Nanobody design against a Thermoprotei MoaD family protein

The target was a MoaD family protein from Thermoprotei, possibly a single domain of it. The site was a mixed surface of strands, loops and a little helix, bearing both hydrophobic and charged side chains.

Target sequence: MKIIIRLYGQLQIDYNTREIVVEVNENNLTVKKLLDIINEKHLPGILEKIFGRNTRATHVLLHNGTAVKDLEEKISDEDVIAILPPAVGGRCE

Starting nanobody (VHH, 118 residues): EVQLQASGGGLVQPGGSLRLSCAASGITLSNTVMSWYRQAPGKQREVVATIVDDGYTFYQDSVEGRFTISRDMAKNTVYLQMNSLKPEDTAVYFCNADILRRGPLDYWGQGTQVTVSS

Folding the sequences together gives this model.
Amino acid sequence: MKIIIRLYGQLQIDYNTREIVVEVNENNLTVKKLLDIINEKHLPGILEKIFGRNTRATHVLLHNGTAVKDLEEKISDEDVIAILPPAVGGRCE
Amino acid sequence: EVQLQASGGGLVQPGGSLRLSCAASGITLSNTVMSWYRQAPGKQREVVATIVDDGYTFYQDSVEGRFTISRDMAKNTVYLQMNSLKPEDTAVYFCNADILRRGPLDYWGQGTQVTVSS
């Protein structure tokens, strides 16, 4: 299974890339599992940036252009996961 | 053929305002992440602002409260309203369209120069 990770905002600068391709051999990949894999192997520290306690806003995750509301959401081959910086003025849509 | 035409740059005094435009053809703005990037001399290109299909917006910390990204779906155009401009905003500004579907594609416009100088 091949997943495309797109990075936006400060994340592009922090990791010196705007895209990574992750290959995993799993039938039941979730957004949560994918984030664990990329944190370990591709983007060290990404979980702390997304979910860190000291941020006033959280990053937004998009799955094929639609906001991820549940980390147990399933991922299919060639899906795109976008990680965007915190929104202006908000922690919601 | 997808094309993004960025315009609206120029020379402006500190504290001034400019509005950048990015007219898109060959794609629609629905299901697209539109962004403005900038690149100052000797620096890497950095994201300035992003707007997604639902109108959800993001801003770099240094421009939050001064810049506003918006779009006009009827004109297929994205705007960056830049207020309270500072010399540090001097850069070439680029628009980017990211189509978030399987086999991702993105497109870049030509840059437009913004110079903030007294």

Residues are numbered sequentially along each chain, not by an antibody scheme. All structures and outcomes here were computed, and none was confirmed by experiment. Each variant made one swap in the nanobody and was compared with the running best, initially the starting design.

Variant 1. V33A, in CDR1, was predicted to be neutral. The binder's Val33 had rested against target Tyr8, which the smaller alanine only grazed. Elsewhere, binder Leu100 lost contact with target Gly65, and binder Asp106 lost its salt bridge to target Arg6. These losses had little apparent cost, and valine was kept.

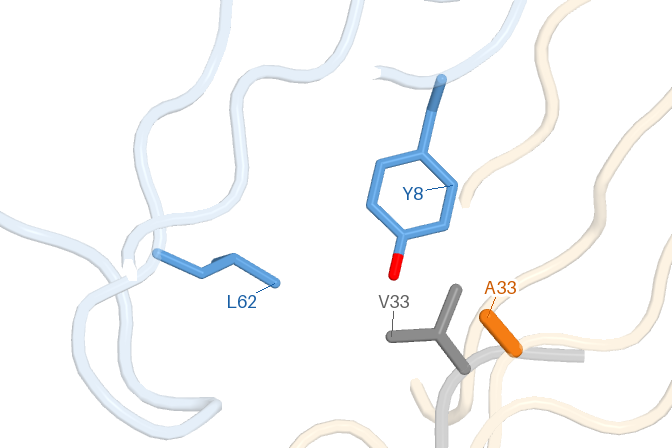
V33A beside target Tyr8 and Leu62, with the old side chain in gray, the new one in orange and target residues in blue. In every panel, a dashed line is a polar contact in that particular model; a bond that most other predictions lack is treated as absent in the text.

Variant 2. T57L, in CDR2, left predicted binding about the same. Binder Thr57 had no consistent partner, whereas leucine reached target Cys92. The binder's Tyr56 and Arg102 gained hydrogen bonds to the target backbone at Pro85 and Asp77, respectively, while Tyr56 left target Ala87. The added contacts brought no clear advantage, so threonine stayed.

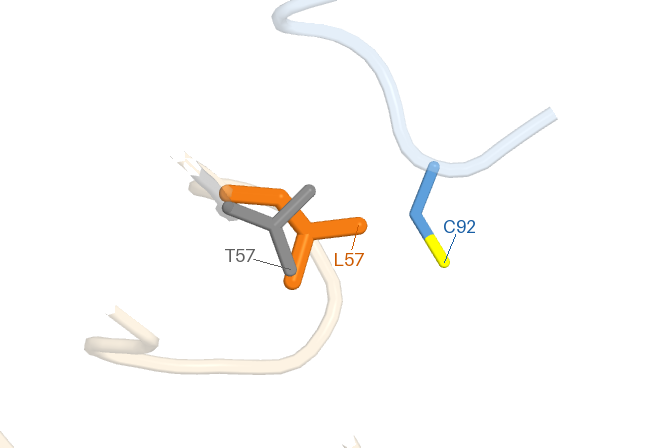
T57L near target Cys92, with the old binder overlaid on the new pose.

Variant 3. Y56L, also in CDR2, was neutral in silico and was not adopted. The binder's tyrosine had lain against target Ala87 and Cys92, but leucine found no lasting contact. Binder Leu100 again left target Gly65, and the salt bridge from binder Asp106 to target Arg6 disappeared. The aromatic ring therefore seemed dispensable in this design.

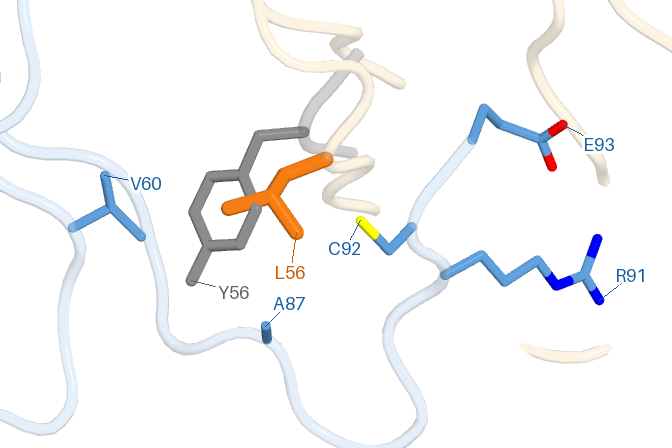
Y56L with target Ala87, Cys92 and nearby residues.

Variant 4. F58R, in CDR2, was predicted to be deleterious and was dropped. Binder Phe58 had covered target Leu84 and Pro85, and with arginine the complex could not be modelled with confidence. A charged group was probably a poor match for these nonpolar side chains, which offer nothing to replace the water it would shed.

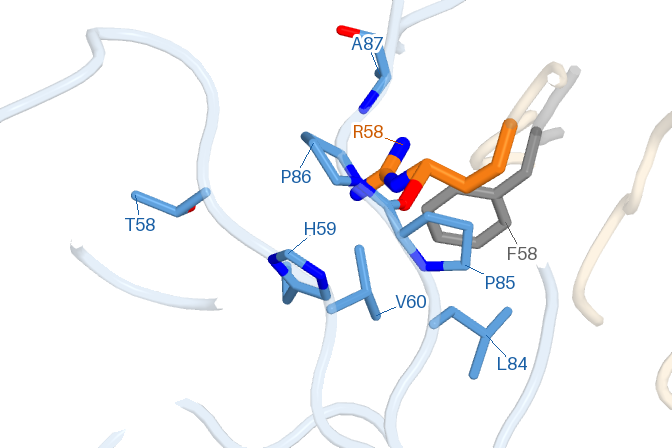
F58R with target Leu84, Pro85 and their neighbors.

Variant 5. P104W, in CDR3, underperformed in silico, so proline remained. Binder Pro104 had sat against Ile4 on a target strand, but the tryptophan variant gave no reliable binding arrangement. The large, rigid indole may have been too bulky for the space over that strand.

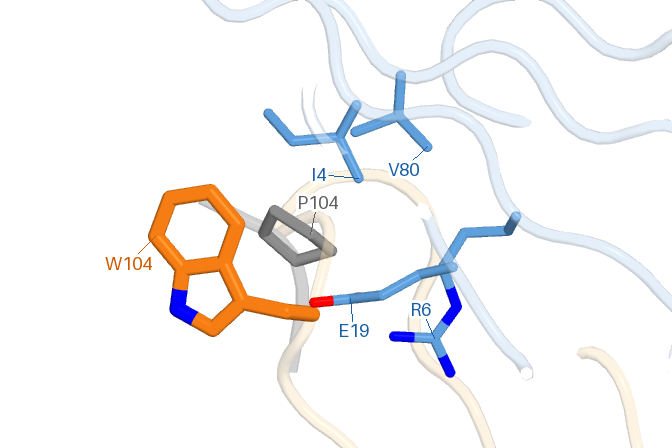
P104W with target Ile4, Arg6, Glu19 and Val80.

Variant 6. F58M made little difference to predicted binding and was not carried forward. Methionine at this CDR2 position met target Leu84 and Pro85 just as phenylalanine had. This suggested that the patch needed a nonpolar partner, though not necessarily an aromatic one.

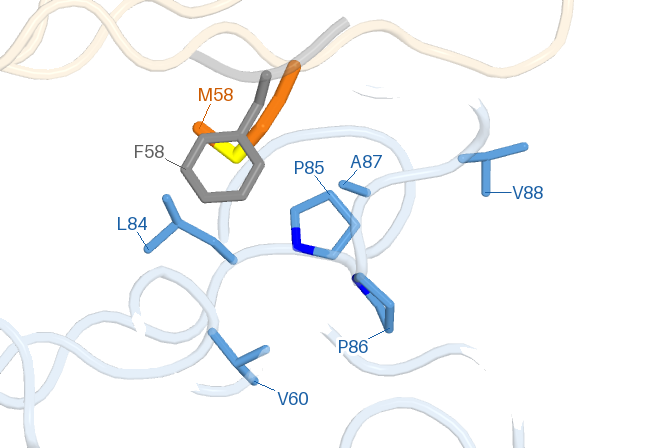
F58M with target Leu84, Pro85 and surrounding residues.

Variant 7. D98Q, in CDR3, was predicted to diminish binding and was discarded. Binder Asp98 had formed a salt bridge with target Arg6, and had both hydrogen-bonded to and leaned on target Tyr8. With glutamine, the placement of the nanobody became uncertain. An amide can hydrogen-bond but cannot balance an arginine's charge, so losing the carboxylate was the likely cause, although the extra length may also have mattered.

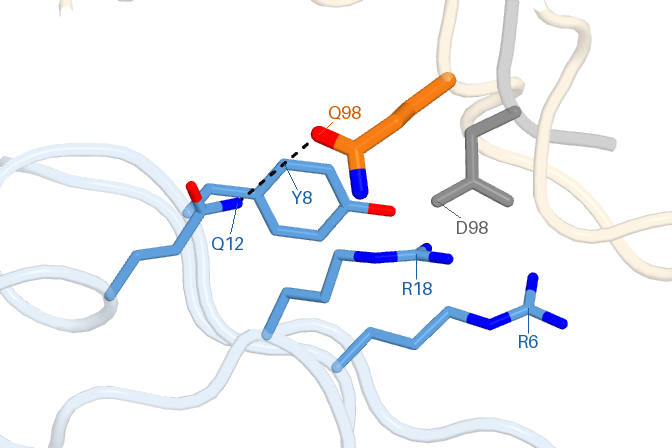
D98Q with target Arg6, Tyr8, Gln12 and Arg18.

Variant 8. T50M, in CDR2, was predicted to be neutral. Binder Thr50 had only brushed target Leu84, while the longer methionine settled against target Tyr8 and Gly9. There was apparently room for a larger side chain, but filling it earned no clear gain, and threonine was retained.

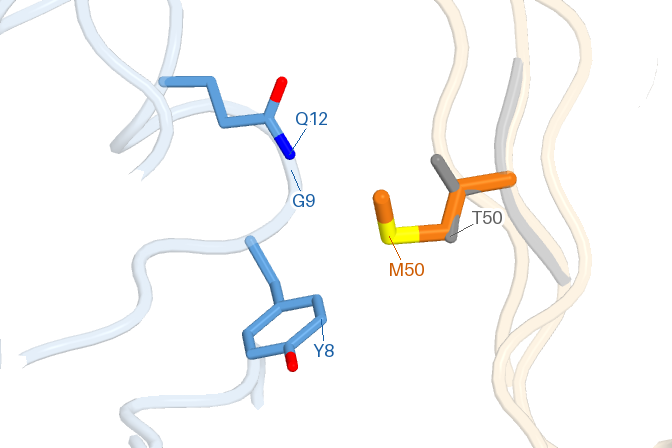
T50M with target Tyr8, Gly9 and Gln12, the old binder superimposed on the new pose.

Variant 9. With V33T, in CDR1, predicted binding was weaker, and the swap was rejected. Binder Val33 had contacted target Tyr8, whereas the threonine variant yielded no trustworthy model of the complex. Threonine is close to valine in shape, and the smaller alanine had been tolerated. The likelier problem was thus a polar hydroxyl in a nonpolar contact.

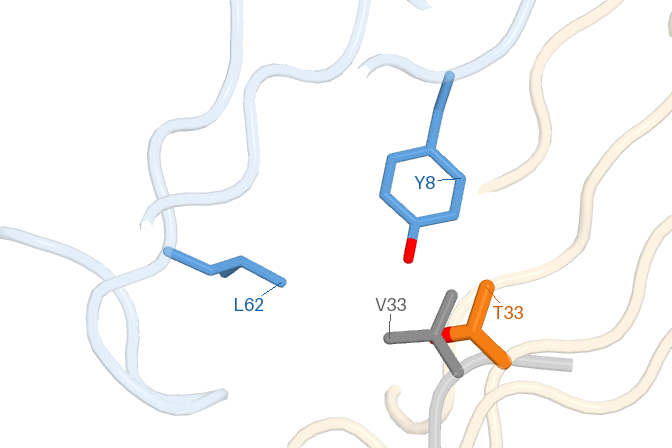
V33T beside target Tyr8 and Leu62.

Variant 10. P104L, in CDR3, was predicted to boost binding and became the running best. The binder's proline had contacted target Ile4. Leucine kept that contact and extended to target Arg6 and Val80. A medium-sized aliphatic side chain seemed to cover this strand surface more fully than proline, without the bulk suspected of hindering tryptophan.

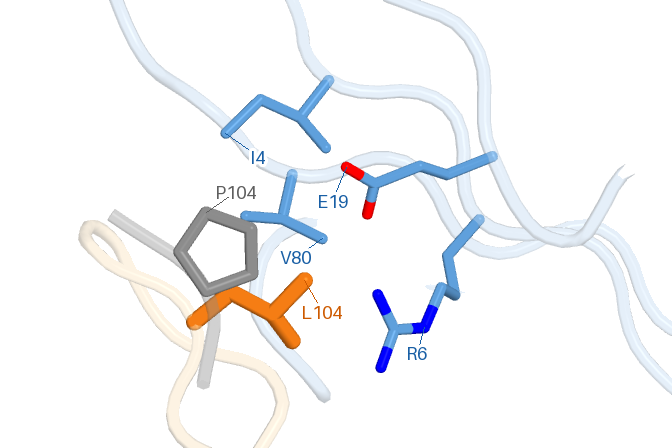
P104L with target Ile4, Arg6, Glu19 and Val80.

Variant 11. L100F, in CDR3, was predicted to be strongly deleterious, and leucine stayed. In the running best, binder Leu100 lay against target Tyr8 and shared a main-chain hydrogen bond with target Gly65. Phenylalanine left the complex without a dependable pose. Its broad ring may have fitted poorly where the loop ran close to the target's backbone.

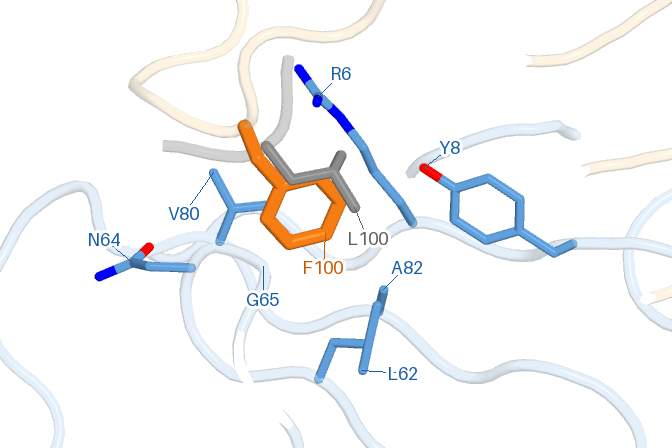
L100F with target Tyr8, Gly65 and neighboring residues.

Variant 12. F58V outperformed the running best in silico and replaced it, carrying P104L along. Valine preserved phenylalanine's contacts with target Leu84 and Pro85. Elsewhere in CDR2, binder Val52 reached target Leu62, and binder Tyr56 gained contact with Leu84 and a hydrogen bond to the Pro85 backbone. In CDR3, Leu100 left target Tyr8 and Leu104 left target Arg6. The compact nonpolar side chain may have let CDR2 sit closer than phenylalanine or methionine allowed.

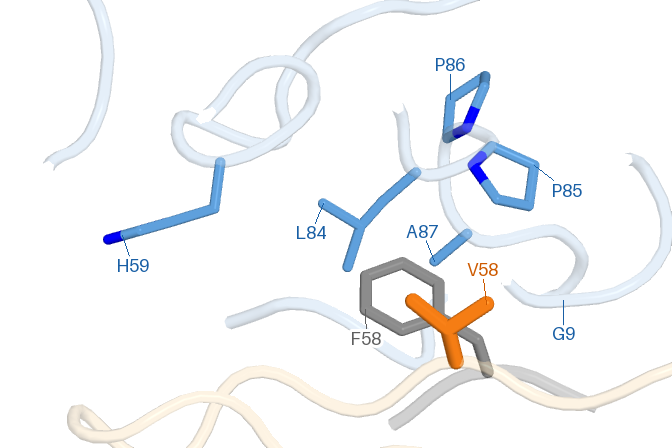
F58V with target Leu84, Pro85 and nearby residues.

Variant 13. L100F, now on the design containing Val58, was predicted to diminish binding and was set aside. Binder Leu100 had contacted target Arg6, Gly65, Val80 and Ala82. Phenylalanine traded Arg6 for target Tyr8 and Asn64, but lost the main-chain hydrogen bond to Gly65. Binder Asp98 also lost a salt bridge to target Arg18, and binder Arg102 left target Asp79. The ring apparently found room only by disturbing CDR3.

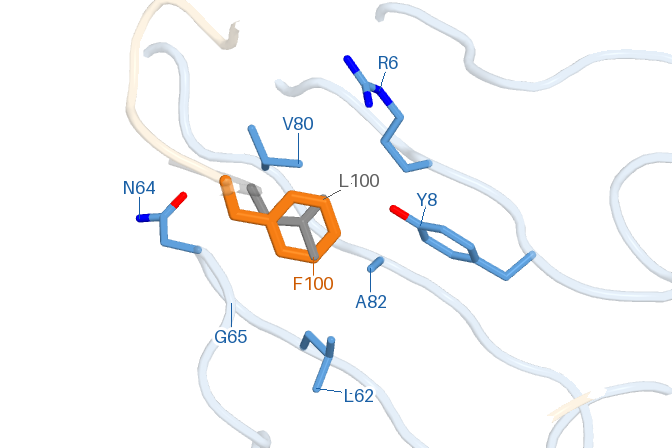
L100F with target Arg6, Tyr8, Asn64, Gly65, Val80 and Ala82.

Variant 14. Y59Q, in CDR2, had a neutral predicted effect and was not kept. Binder Tyr59 had merely skimmed target Gly9 and Gln10, and glutamine held no stable contact. Meanwhile, binder Leu104 took over from binder Leu100 in touching target Arg6. Position 59 appeared to be peripheral to the interface.

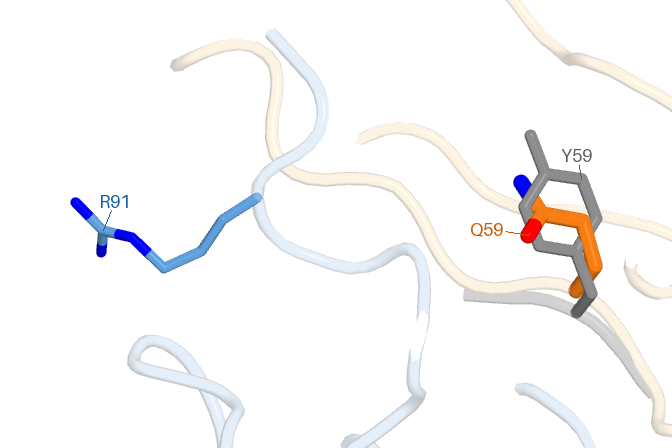
Y59Q shown with target Arg91.

Variant 15. With L100T, predicted binding was much weaker, and the running best stood. The binder's leucine had nestled among target Arg6, Gly65, Val80 and Ala82, with its backbone bonded to Gly65. No convincing complex emerged for threonine, which was probably too short and polar for this largely hydrophobic spot. Together with the phenylalanine results, this pointed to a need for leucine's size and shape.

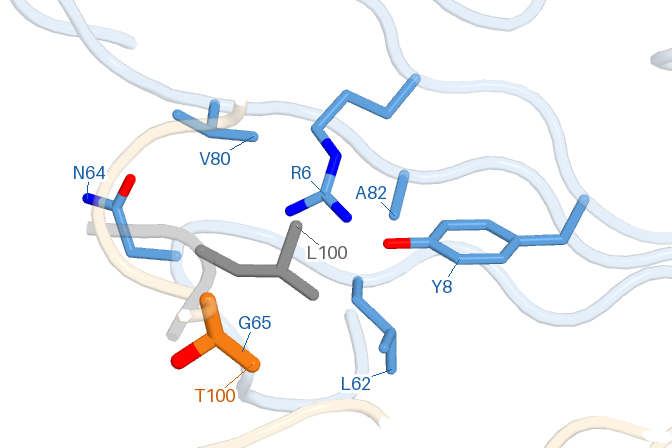
L100T with target Arg6, Gly65, Val80, Ala82 and their neighbors.

Variant 16. D106E, in CDR3, was predicted to be beneficial and joined P104L and F58V in the running best. Binder Asp106 had formed a salt bridge with target Arg18, while glutamate bridged both Arg6 and Arg18. The binder's Arg102 and Gly103 gained hydrogen bonds to the target backbone at Asp77 and Glu78, respectively, and Leu104 regained Arg6. Against this, binder Val52 left target Leu62, Leu100 left Arg6, and Asp98 lost its bridge to Arg18. The extra methylene probably helped the same charge reach both arginines.

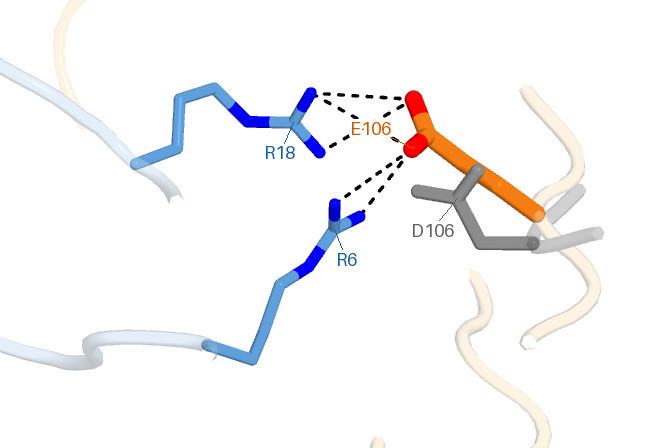
D106E with target Arg6 and Arg18.

Variant 17. T57A, in CDR2, left predicted binding essentially unchanged, so threonine was kept. Binder Thr57 had touched target Glu93, whereas alanine had no regular partner, and binder Arg102 lost contact with target Asp79. Since leucine had also been neutral here, this side chain seemed to contribute little.

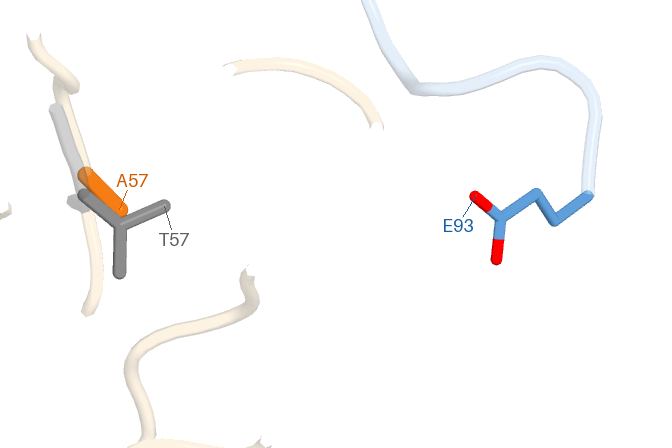
T57A beside target Glu93.

The best design overall was variant 16, carrying F58V+P104L+D106E. It far outperformed the starting nanobody in silico, although its interface was modelled with only moderate confidence.

Final sequence: EVQLQASGGGLVQPGGSLRLSCAASGITLSNTVMSWYRQAPGKQREVVATIVDDGYTVYQDSVEGRFTISRDMAKNTVYLQMNSLKPEDTAVYFCNADILRRGLLEYWGQGTQVTVSS

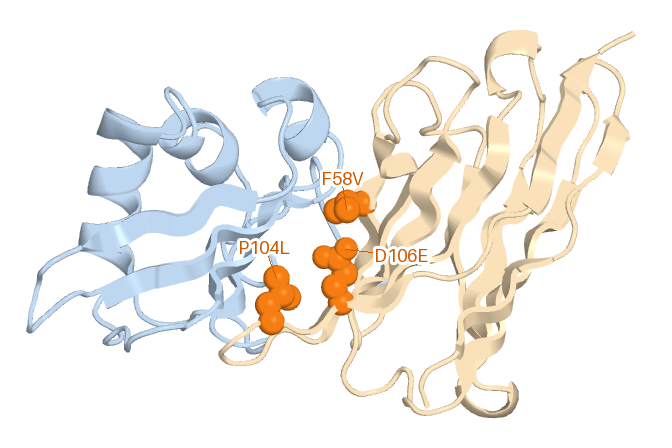
The final complex, with the target in pale blue, the binder in pale orange and side chains that differ from the start as orange spheres.

For this target, the predictions favored a CDR3 combining acidic and aliphatic side chains. Binder Asp98 engaged target Arg6 and Tyr8, and Glu106 spanned target Arg6 and Arg18. Leucine was preferred at binder position 104, over target Ile4, Arg6 and Val80, and at position 100, against target Leu62 and Gly65, with a main-chain hydrogen bond to the latter.

Outside CDR3, the predictions favored a compact nonpolar residue at binder position 58, valine being the best tried against target Leu84 and Pro85, and a small nonpolar one at position 33 beside target Tyr8. Binder positions 50, 56, 57 and 59 tolerated the swaps tried without gaining from them. The changes to avoid, by these predictions, were a neutral amide at 98, arginine at 58, threonine at 33 or 100, and bulky aromatic rings at 100 or 104.